# Fitting a Helical Minibinder to an XRE Family Regulator

A surface that places arginines beside exposed hydrophobic side chains poses a double problem: a binder must cover the nonpolar groups without stripping water from charges it cannot pair. Such a site lay on the target considered here, an XRE family transcriptional regulator from Eggerthella, where a short loop ran between two helices.

Target sequence: MLGENVRRMRSYSNITKTRLALMVSIGRPLLNRIEDGTADVRLSVVTKLADSLATTPSFLLAKHSDEDIRHEIAHRKASSPVAAVRHARFY

Starting sequence of the 93-residue minibinder: MSNNEKGKAAIAFALKLANENASLMTPEQIEELLGAMADLMDKITAIEASSGANVTEAQYQSGAKSIYETMKKIPGSEKMAEDFLAKLEELDQ

Here is the predicted structure of the unmutated complex.
Amino acid sequence: MLGENVRRMRSYSNITKTRLALMVSIGRPLLNRIEDGTADVRLSVVTKLADSLATTPSFLLAKHSDEDIRHEIAHRKASSPVAAVRHARFY
Amino acid sequence: MSNNEKGKAAIAFALKLANENASLMTPEQIEELLGAMADLMDKITAIEASSGANVTEAQYQSGAKSIYETMKKIPGSEKMAEDFLAKLEELDQ
């Protein structure tokens, strides 16, 4: 659940693995294992992932359809213009 | 500060500078700069995970130099590169 949600939130937001790993202060190998569902992830890392993706830990840890993910992305951008601007500056 | 702490602080500052100066860079230059930061972060986190240790002074200095040299290659980035170097000097105190 966590890994797939992180992957979808990141990729549908057009954020690279490199950028997300840097924002969370982890290595890319660990981020790969998180997204693949093969890592034991500390709550502190889940919190940093949520902050970086402009969502909540509870959202990342729950089960979601693709529609739920896209809806979260759309609503977070409307309620967090700084995150949307920061994202756009790297594109 | 340990070498890992210095490296993470240097990377955080480099990321801040990249965000502030994104208009000076092409997407390709941004990715190369982020790659240099990620290369160092990968080393730090790998040794932490395997043994709880720190990267060596040589590894830290090599990673920091790589980030700096990548900044210097970007036309118009002299201020950004100088700000980063000043941060490295601060971290070494």
């Amino acid at each position: 659940m966590l890994g797939e949600n992180v992957r979808r939130m990141r990729s549908y937001s057009n954020i690279t693995k490199t950028r997300l790993a840097l924002m969370v202060s982890i290595g890319r190998p660990l981020l790969n294992r998180i997204e693949d569902g093969t890592a034991d992830v500390r709550l502190s890392v889940v919190t940093k992932l949520a902050d970086s993706l402009a969502t909540t830990p509870s959202f990342l840890l729950a089960k979601h359809s693709d529609e739920d993910i896209r809806h979260e992305i759309a609503h977070r951008k409307a309620s967090s213009p700084v995150a949307a601007v920061r994202h756009a500056r790297f594109y | 500060m340990s070498n890992n702490e210095k490296g993470k602080a240097a990377i955080a500052f480099a990321l801040k500078l990249a965000n502030e100066n994104a208009s000076l860079m092409t997407p390709e230059q941004i990715e190369e700069l982020l790659g240099a930061m990620a290369d160092l972060m990968d080393k730090i986190t790998a040794i932490e995970a395997s043994s709880g240790a720190n990267v060596t002074e040589a590894q830290y200095q090599s990673g920091a130099k790589s980030i700096y040299e990548t900044m210097k290659k970007i036309p118009g980035s002299e201020k950004m590169a100088e700000d980063f170097l000043a941060k490295l000097e601060e971290l070494d105190q």

All structures were predictions, and effects on binding were computed from their interfaces rather than measured.

At the start, binder helix 1 placed L15 against target L22, while binder N19 and A22 met target F90 and R89, respectively. On binder helix 2, I30 and L34 touched target F90, and L34, M37 and A38 gathered around target L22. Binder A38, D39 and D42 engaged target R28, while binder M41 and T45 rested on the target loop at S25 and I26.

Each trial altered the binder and was compared with the parent, the best design up to that point.

## The contact face of helix 2

Trial 1 combined L to M at position 34 with G to D at position 35, and the modelled interface improved. Methionine kept the leucine's contact with target L22 but lost that with F90. Where glycine had only grazed target T18 and R28, aspartate formed a salt bridge with R28. The new charge pair was a plausible source of the gain, although this trial could not separate the replacements. Both were carried forward.

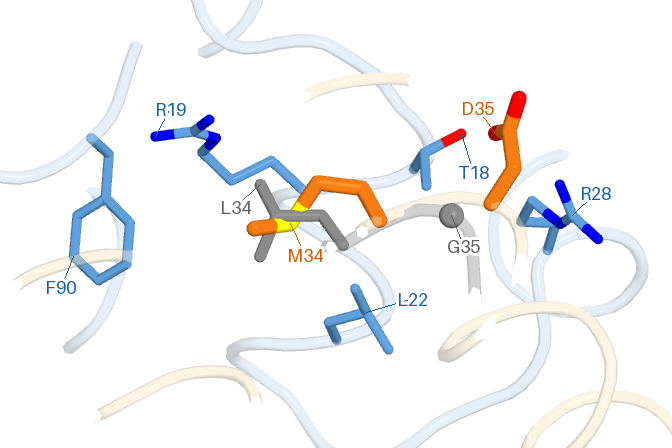
L to M at position 34 and G to D at position 35 near target T18, R19, L22, R28 and F90, with old side chains gray, new ones orange and target residues blue. In every panel, a dashed line is a polar contact in that particular model; the description keeps to bonds found in a majority of the models.

In trial 2, T to H at position 45 was predicted to impair binding. The parent's threonine lay against target I26 and hydrogen-bonded to the backbone of G27. Histidine touched G27 and L30 but made no such bond, perhaps because its ring could not place a polar atom where the compact hydroxyl had been.

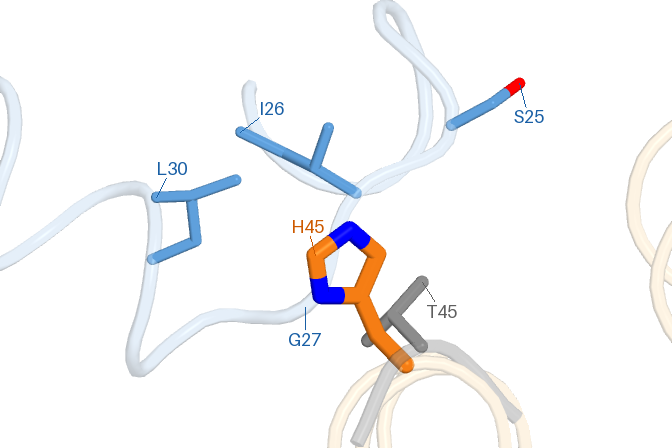
T to H at position 45, with target S25, I26, G27 and L30.

Trial 3 changed M to I at position 37, and the modelled interface deteriorated. Both side chains met target L22. Elsewhere, binder D35 gained a hydrogen bond to target T18, and binder M41 lost contact with target I26. The stiffer, branched isoleucine may have shifted the packing, but these mixed changes gave no clear explanation.

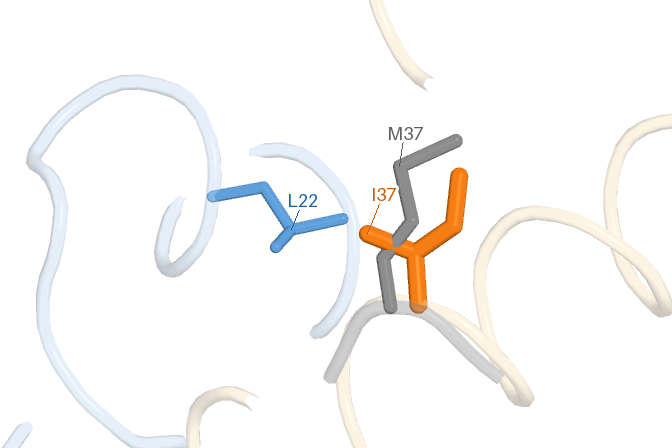
M to I at position 37, beside target L22.

## The surroundings of target R28

Trial 4, D to W at position 42, was expected to hurt binding severely. Aspartate had rested against target R28, paired with its charge and hydrogen-bonded to its backbone. Tryptophan offered a bulky ring with no carboxylate to fill these roles. The prediction settled on no reliable binding arrangement, so the new contacts were unknown.

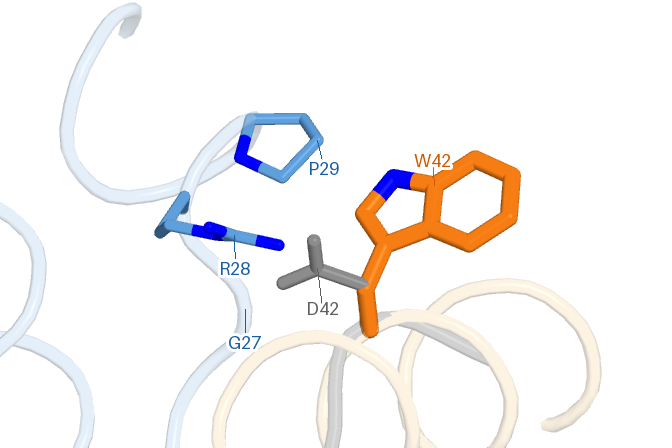
D to W at position 42, with the variant superimposed on the parent's pose near target G27, R28 and P29.

With D to E at position 42, in trial 5, the modelled interface deteriorated sharply, and again the binder could not be placed with confidence. Glutamate preserved the charge and added only a methylene group. Charge alone was therefore insufficient: aspartate probably had the reach needed to engage both the backbone and the side chain of target R28.

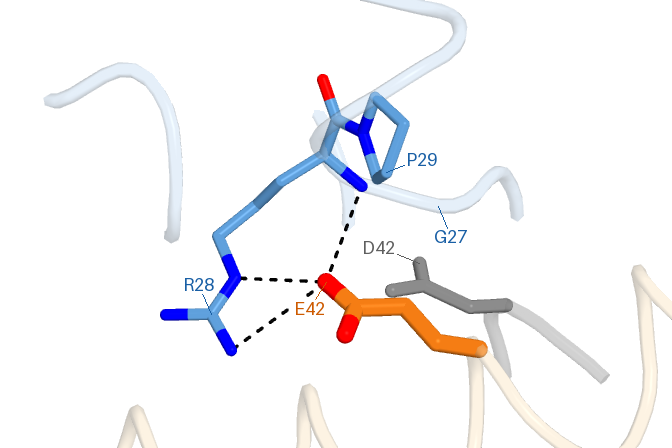
D to E at position 42, with target G27, R28 and P29.

The replacement in trial 6, A to V at position 38, was predicted to impair binding greatly. Alanine's methyl group had nestled against target R28, whereas the valine variant gave no dependable pose. One helical turn from binder D42, a branched side chain may have prevented the helix from approaching closely.

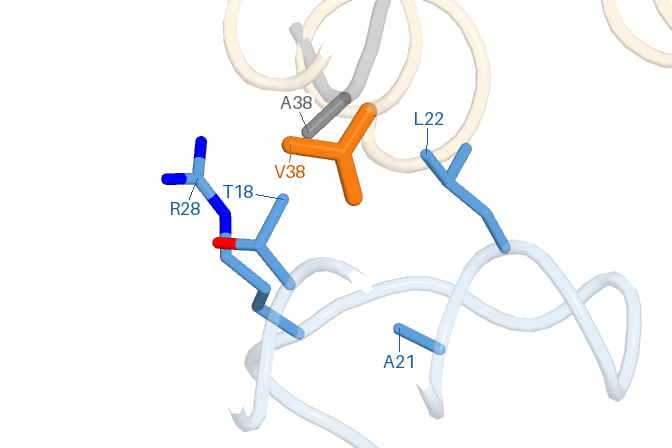
A to V at position 38, with target T18, A21, L22 and R28.

Trial 7 paired D to N at position 35 with A to Q at position 38, a combination expected to hurt. The neutral asparagine lost the salt bridge to target R28 and found no lasting partner. The binder adopted a different pose, in which glutamine touched target L43 and hydrogen-bonded to target T47. Lost charge, added bulk or both could have displaced it.

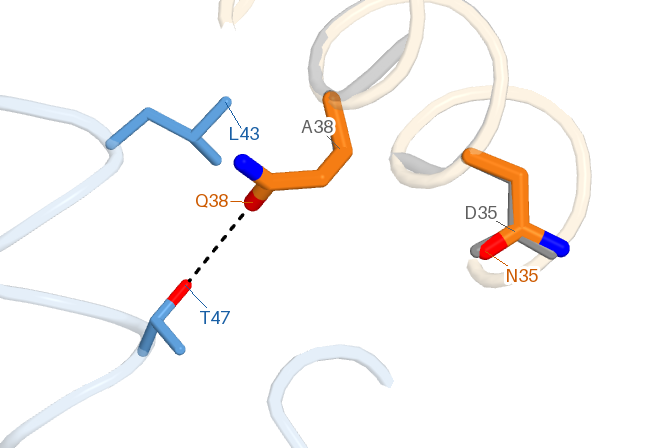
A to Q at position 38 and D to N at position 35 near target L43 and T47, with the parent superimposed on the new pose.

In trial 8, D to A at both positions 35 and 42 made the modelled interface far worse. Both aspartates had paired with target R28, and D42 had also bonded to its backbone. Alanine could do neither, and no credible pose emerged. Its strong preference for helices evidently did not compensate, though the loss could not be apportioned between the positions.

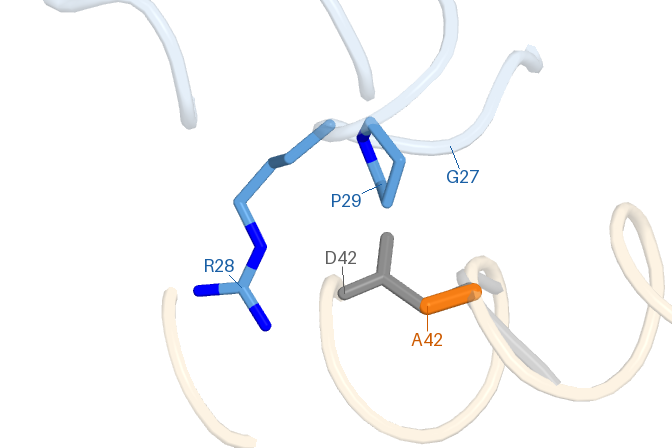
D to A at position 42, with the variant overlaid on the parent's pose near target G27, R28 and P29.

Trial 9 introduced A to K at position 38, which was predicted to impair binding. Alanine's contact with target R28 disappeared as the binder moved to another pose, where lysine merely brushed target L43. A long, positive side chain was probably unsuited in both size and charge to a place beside arginine.

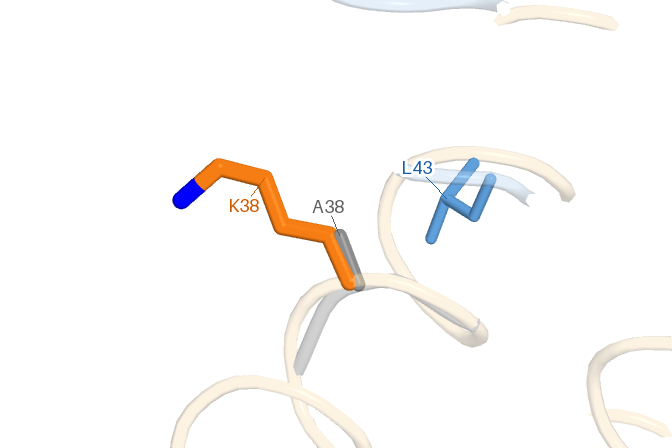
A to K at position 38 near target L43, with the parent overlaid on the new pose.

## The target loop and its flanks

When trial 10 combined M to Q at position 37 with T to Q at position 45, the modelled interface deteriorated. Binder Q37 still met target L22, though with a more polar side chain. Binder Q45 lay against target G27 and L30, giving up the I26 contact and the backbone hydrogen bond as histidine had. Either replacement could have contributed.

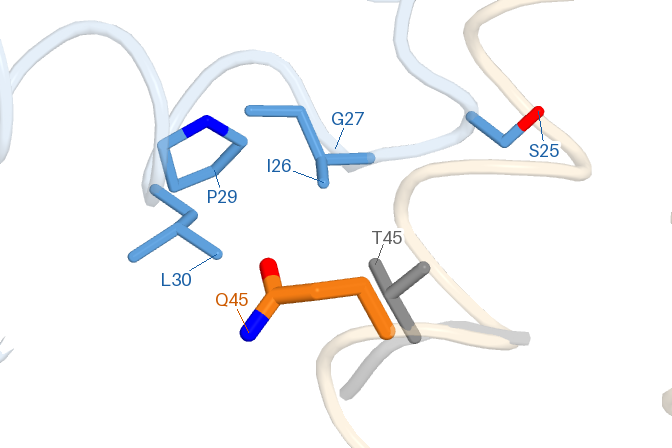
T to Q at position 45, with target S25, I26, G27, P29 and L30.

D to I at position 39, in trial 11, was expected to hurt. A salt bridge with target R28 gave way to a glancing contact. Binder D35 and D42 were still present, which suggested that the neighboring acids did not make D39 redundant.

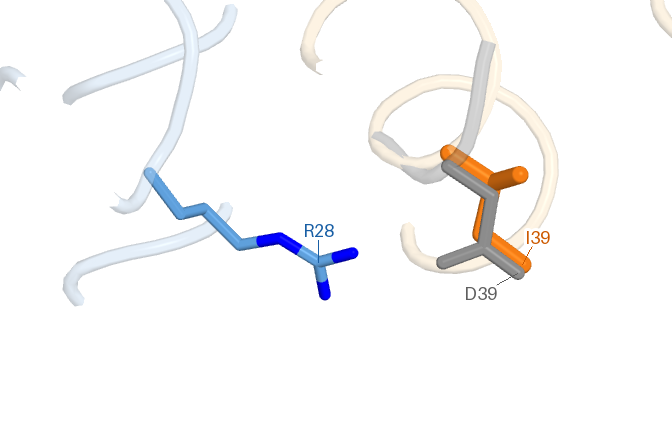
D to I at position 39, beside target R28.

Trial 12 changed T to K at position 45 and was predicted to impair binding severely. Threonine had fitted against target I26 and the G27 backbone, but lysine yielded no trustworthy pose. Like histidine and glutamine, it was larger and lacked the hydroxyl. Its positive charge, facing an arginine-rich site, may have added a further penalty.

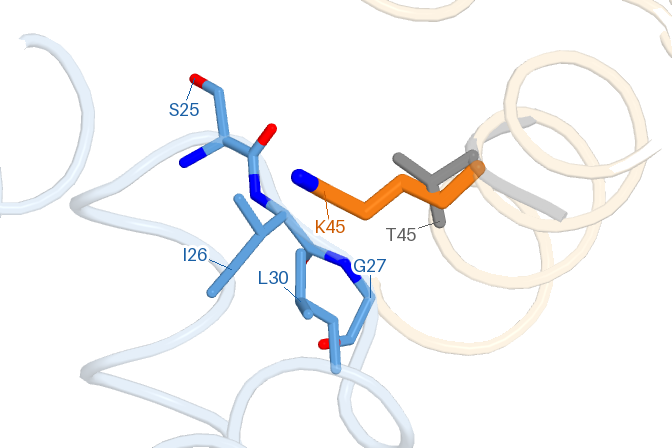
T to K at position 45, with the variant set on the parent's pose near target S25, I26, G27 and L30.

## The periphery of the interface

Trial 13 changed D to E at position 92, and the modelled interface improved. Neither residue, near the end of binder helix 4, made a persistent contact with the target, so the contacts did not explain the result. Glutamate's greater helix propensity was one possible reason. This variant became the parent.

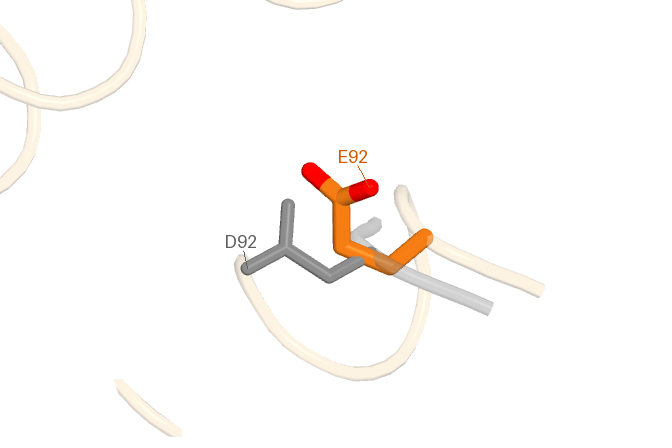
D to E at position 92, with no target residue near enough to be drawn.

In trial 14, A to E at position 49 was predicted to improve binding. Alanine, one turn beyond T45 on binder helix 2, had made no sustained contact. Glutamate reached target L30 and formed a salt bridge with target R33. Its methylene groups and terminal carboxylate seemed well matched to a leucine beside an arginine, and the replacement was kept.

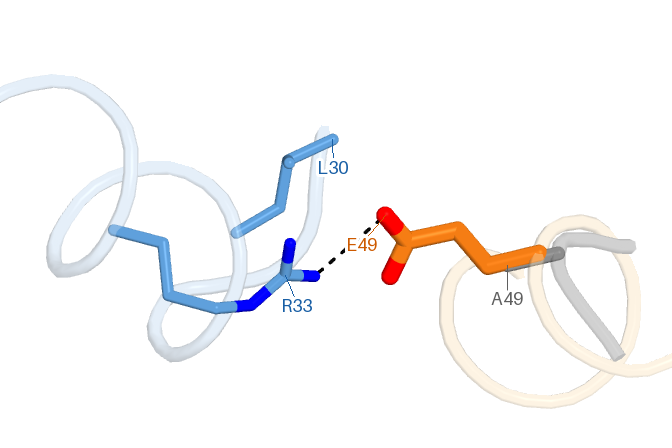
A to E at position 49, with target L30 and R33.

## The patch at target L22 and the adjoining arginines

Trial 15 joined L to I at position 15 with D to E at position 42, and the modelled interface deteriorated greatly. In the parent, binder L15 covered target L22 and M23, while binder D42 held target R28 and touched P29. The variant had no reliable pose. Glutamate at 42 had produced a similar result alone, so little could be inferred about the isoleucine.

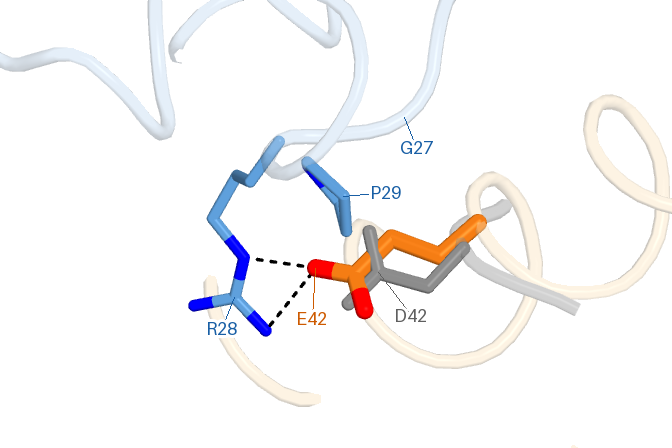
D to E at position 42, beside target G27, R28 and P29.

M to L at position 34, in trial 16, left predicted binding essentially unchanged. Both residues lay against target R19 and L22, and the parent kept methionine. Because restoring the starting leucine made so little difference, the gain in trial 1 probably came from binder D35.

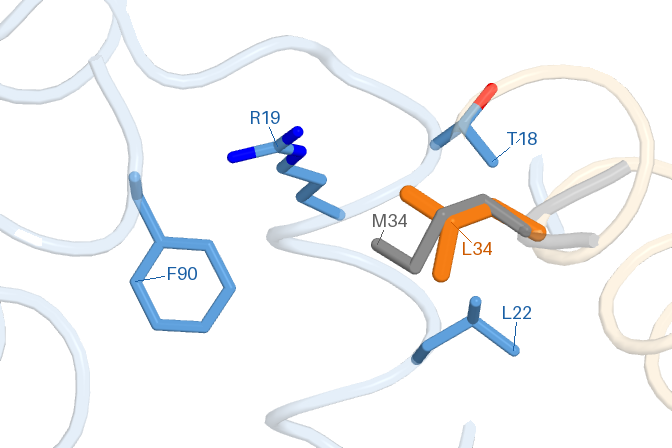
M to L at position 34, with target T18, R19, L22 and F90.

Trial 17 combined A to R at position 38 with E to M at position 49 and was expected to hurt considerably. The pose changed, leaving binder R38 only skimming target L43 and P57. Binder M49 retained neither the packing against target L30 nor the salt bridge to R33. Crowding and repulsion near target R28 were plausible causes, as was the lost charge pair.

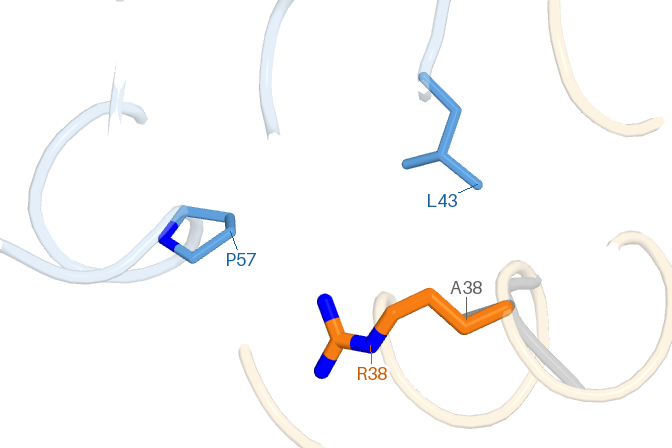
A to R at position 38 near target L43 and P57, with the parent superimposed on the new pose.

After M to N at position 34, in trial 18, the modelled interface was about as good as before. Asparagine still touched target L22, though no longer R19. Tolerance of a shorter, polar residue suggested that the interface depended little on hydrophobic bulk here. The parent was retained.

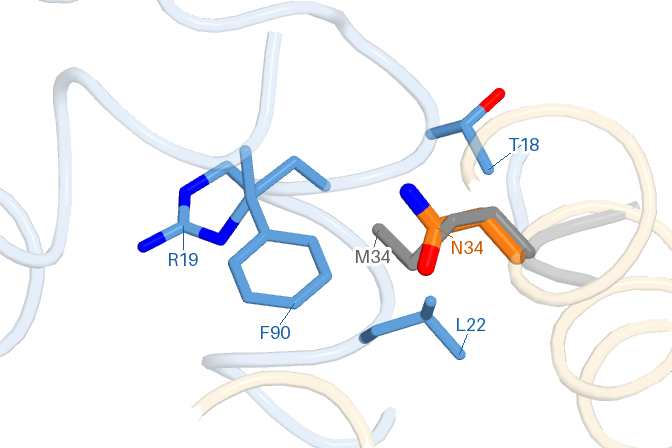
M to N at position 34, with target T18, R19, L22 and F90.

In trial 19, L to A at position 15 together with D to E at position 39 was predicted to impair binding. Alanine lost the leucine's contacts with target L22 and M23 and scarcely reached F90, while glutamate preserved the salt bridge to target R28. New contacts of binder M34 with target F90, and of binder A38 with target L22, did not compensate. Lost hydrophobic packing was a reasonable explanation, but neither replacement was tested alone.

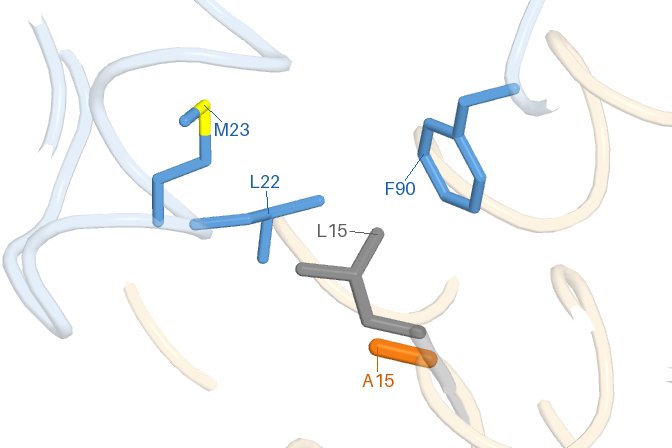
L to A at position 15, with target L22, M23 and F90.

## The complete interface

The best design was the variant from trial 14. It carried L to M at position 34, G to D at position 35, A to E at position 49 and D to E at position 92. Its interface was predicted with confidence and was far better in the model than that of the start.

Final sequence: MSNNEKGKAAIAFALKLANENASLMTPEQIEELMDAMADLMDKITAIEESSGANVTEAQYQSGAKSIYETMKKIPGSEKMAEDFLAKLEELEQ

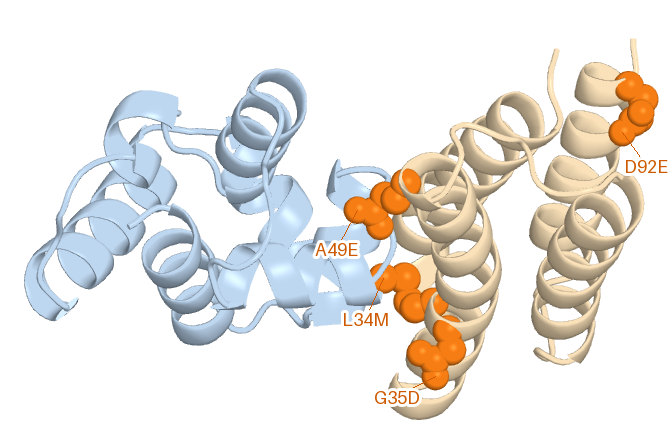
The final complex, with the target pale blue, the binder pale orange and side chains that differ from the start shown as orange spheres.

The predictions favored an acidic face on binder helix 2, with D35, D39 and D42 around target R28, and E49 extending to target L30 and R33. Position 42 appeared to need aspartate specifically, since even glutamate was strongly disfavored. Compact residues were preferred between the acids: alanine at 38 against target R28, and threonine at 45, hydrogen-bonded to the backbone of target G27.

For nonpolar packing, the predictions favored methionine over isoleucine at binder position 37 and, less certainly, leucine at 15, both against target L22. Binder M41 covered target S25 and I26 but was never varied, and position 34 accepted methionine, leucine or asparagine. The changes to avoid, according to the models, were removing the acids around target R28, lengthening the side chain at 42, and placing larger or positively charged residues at 38 or 45.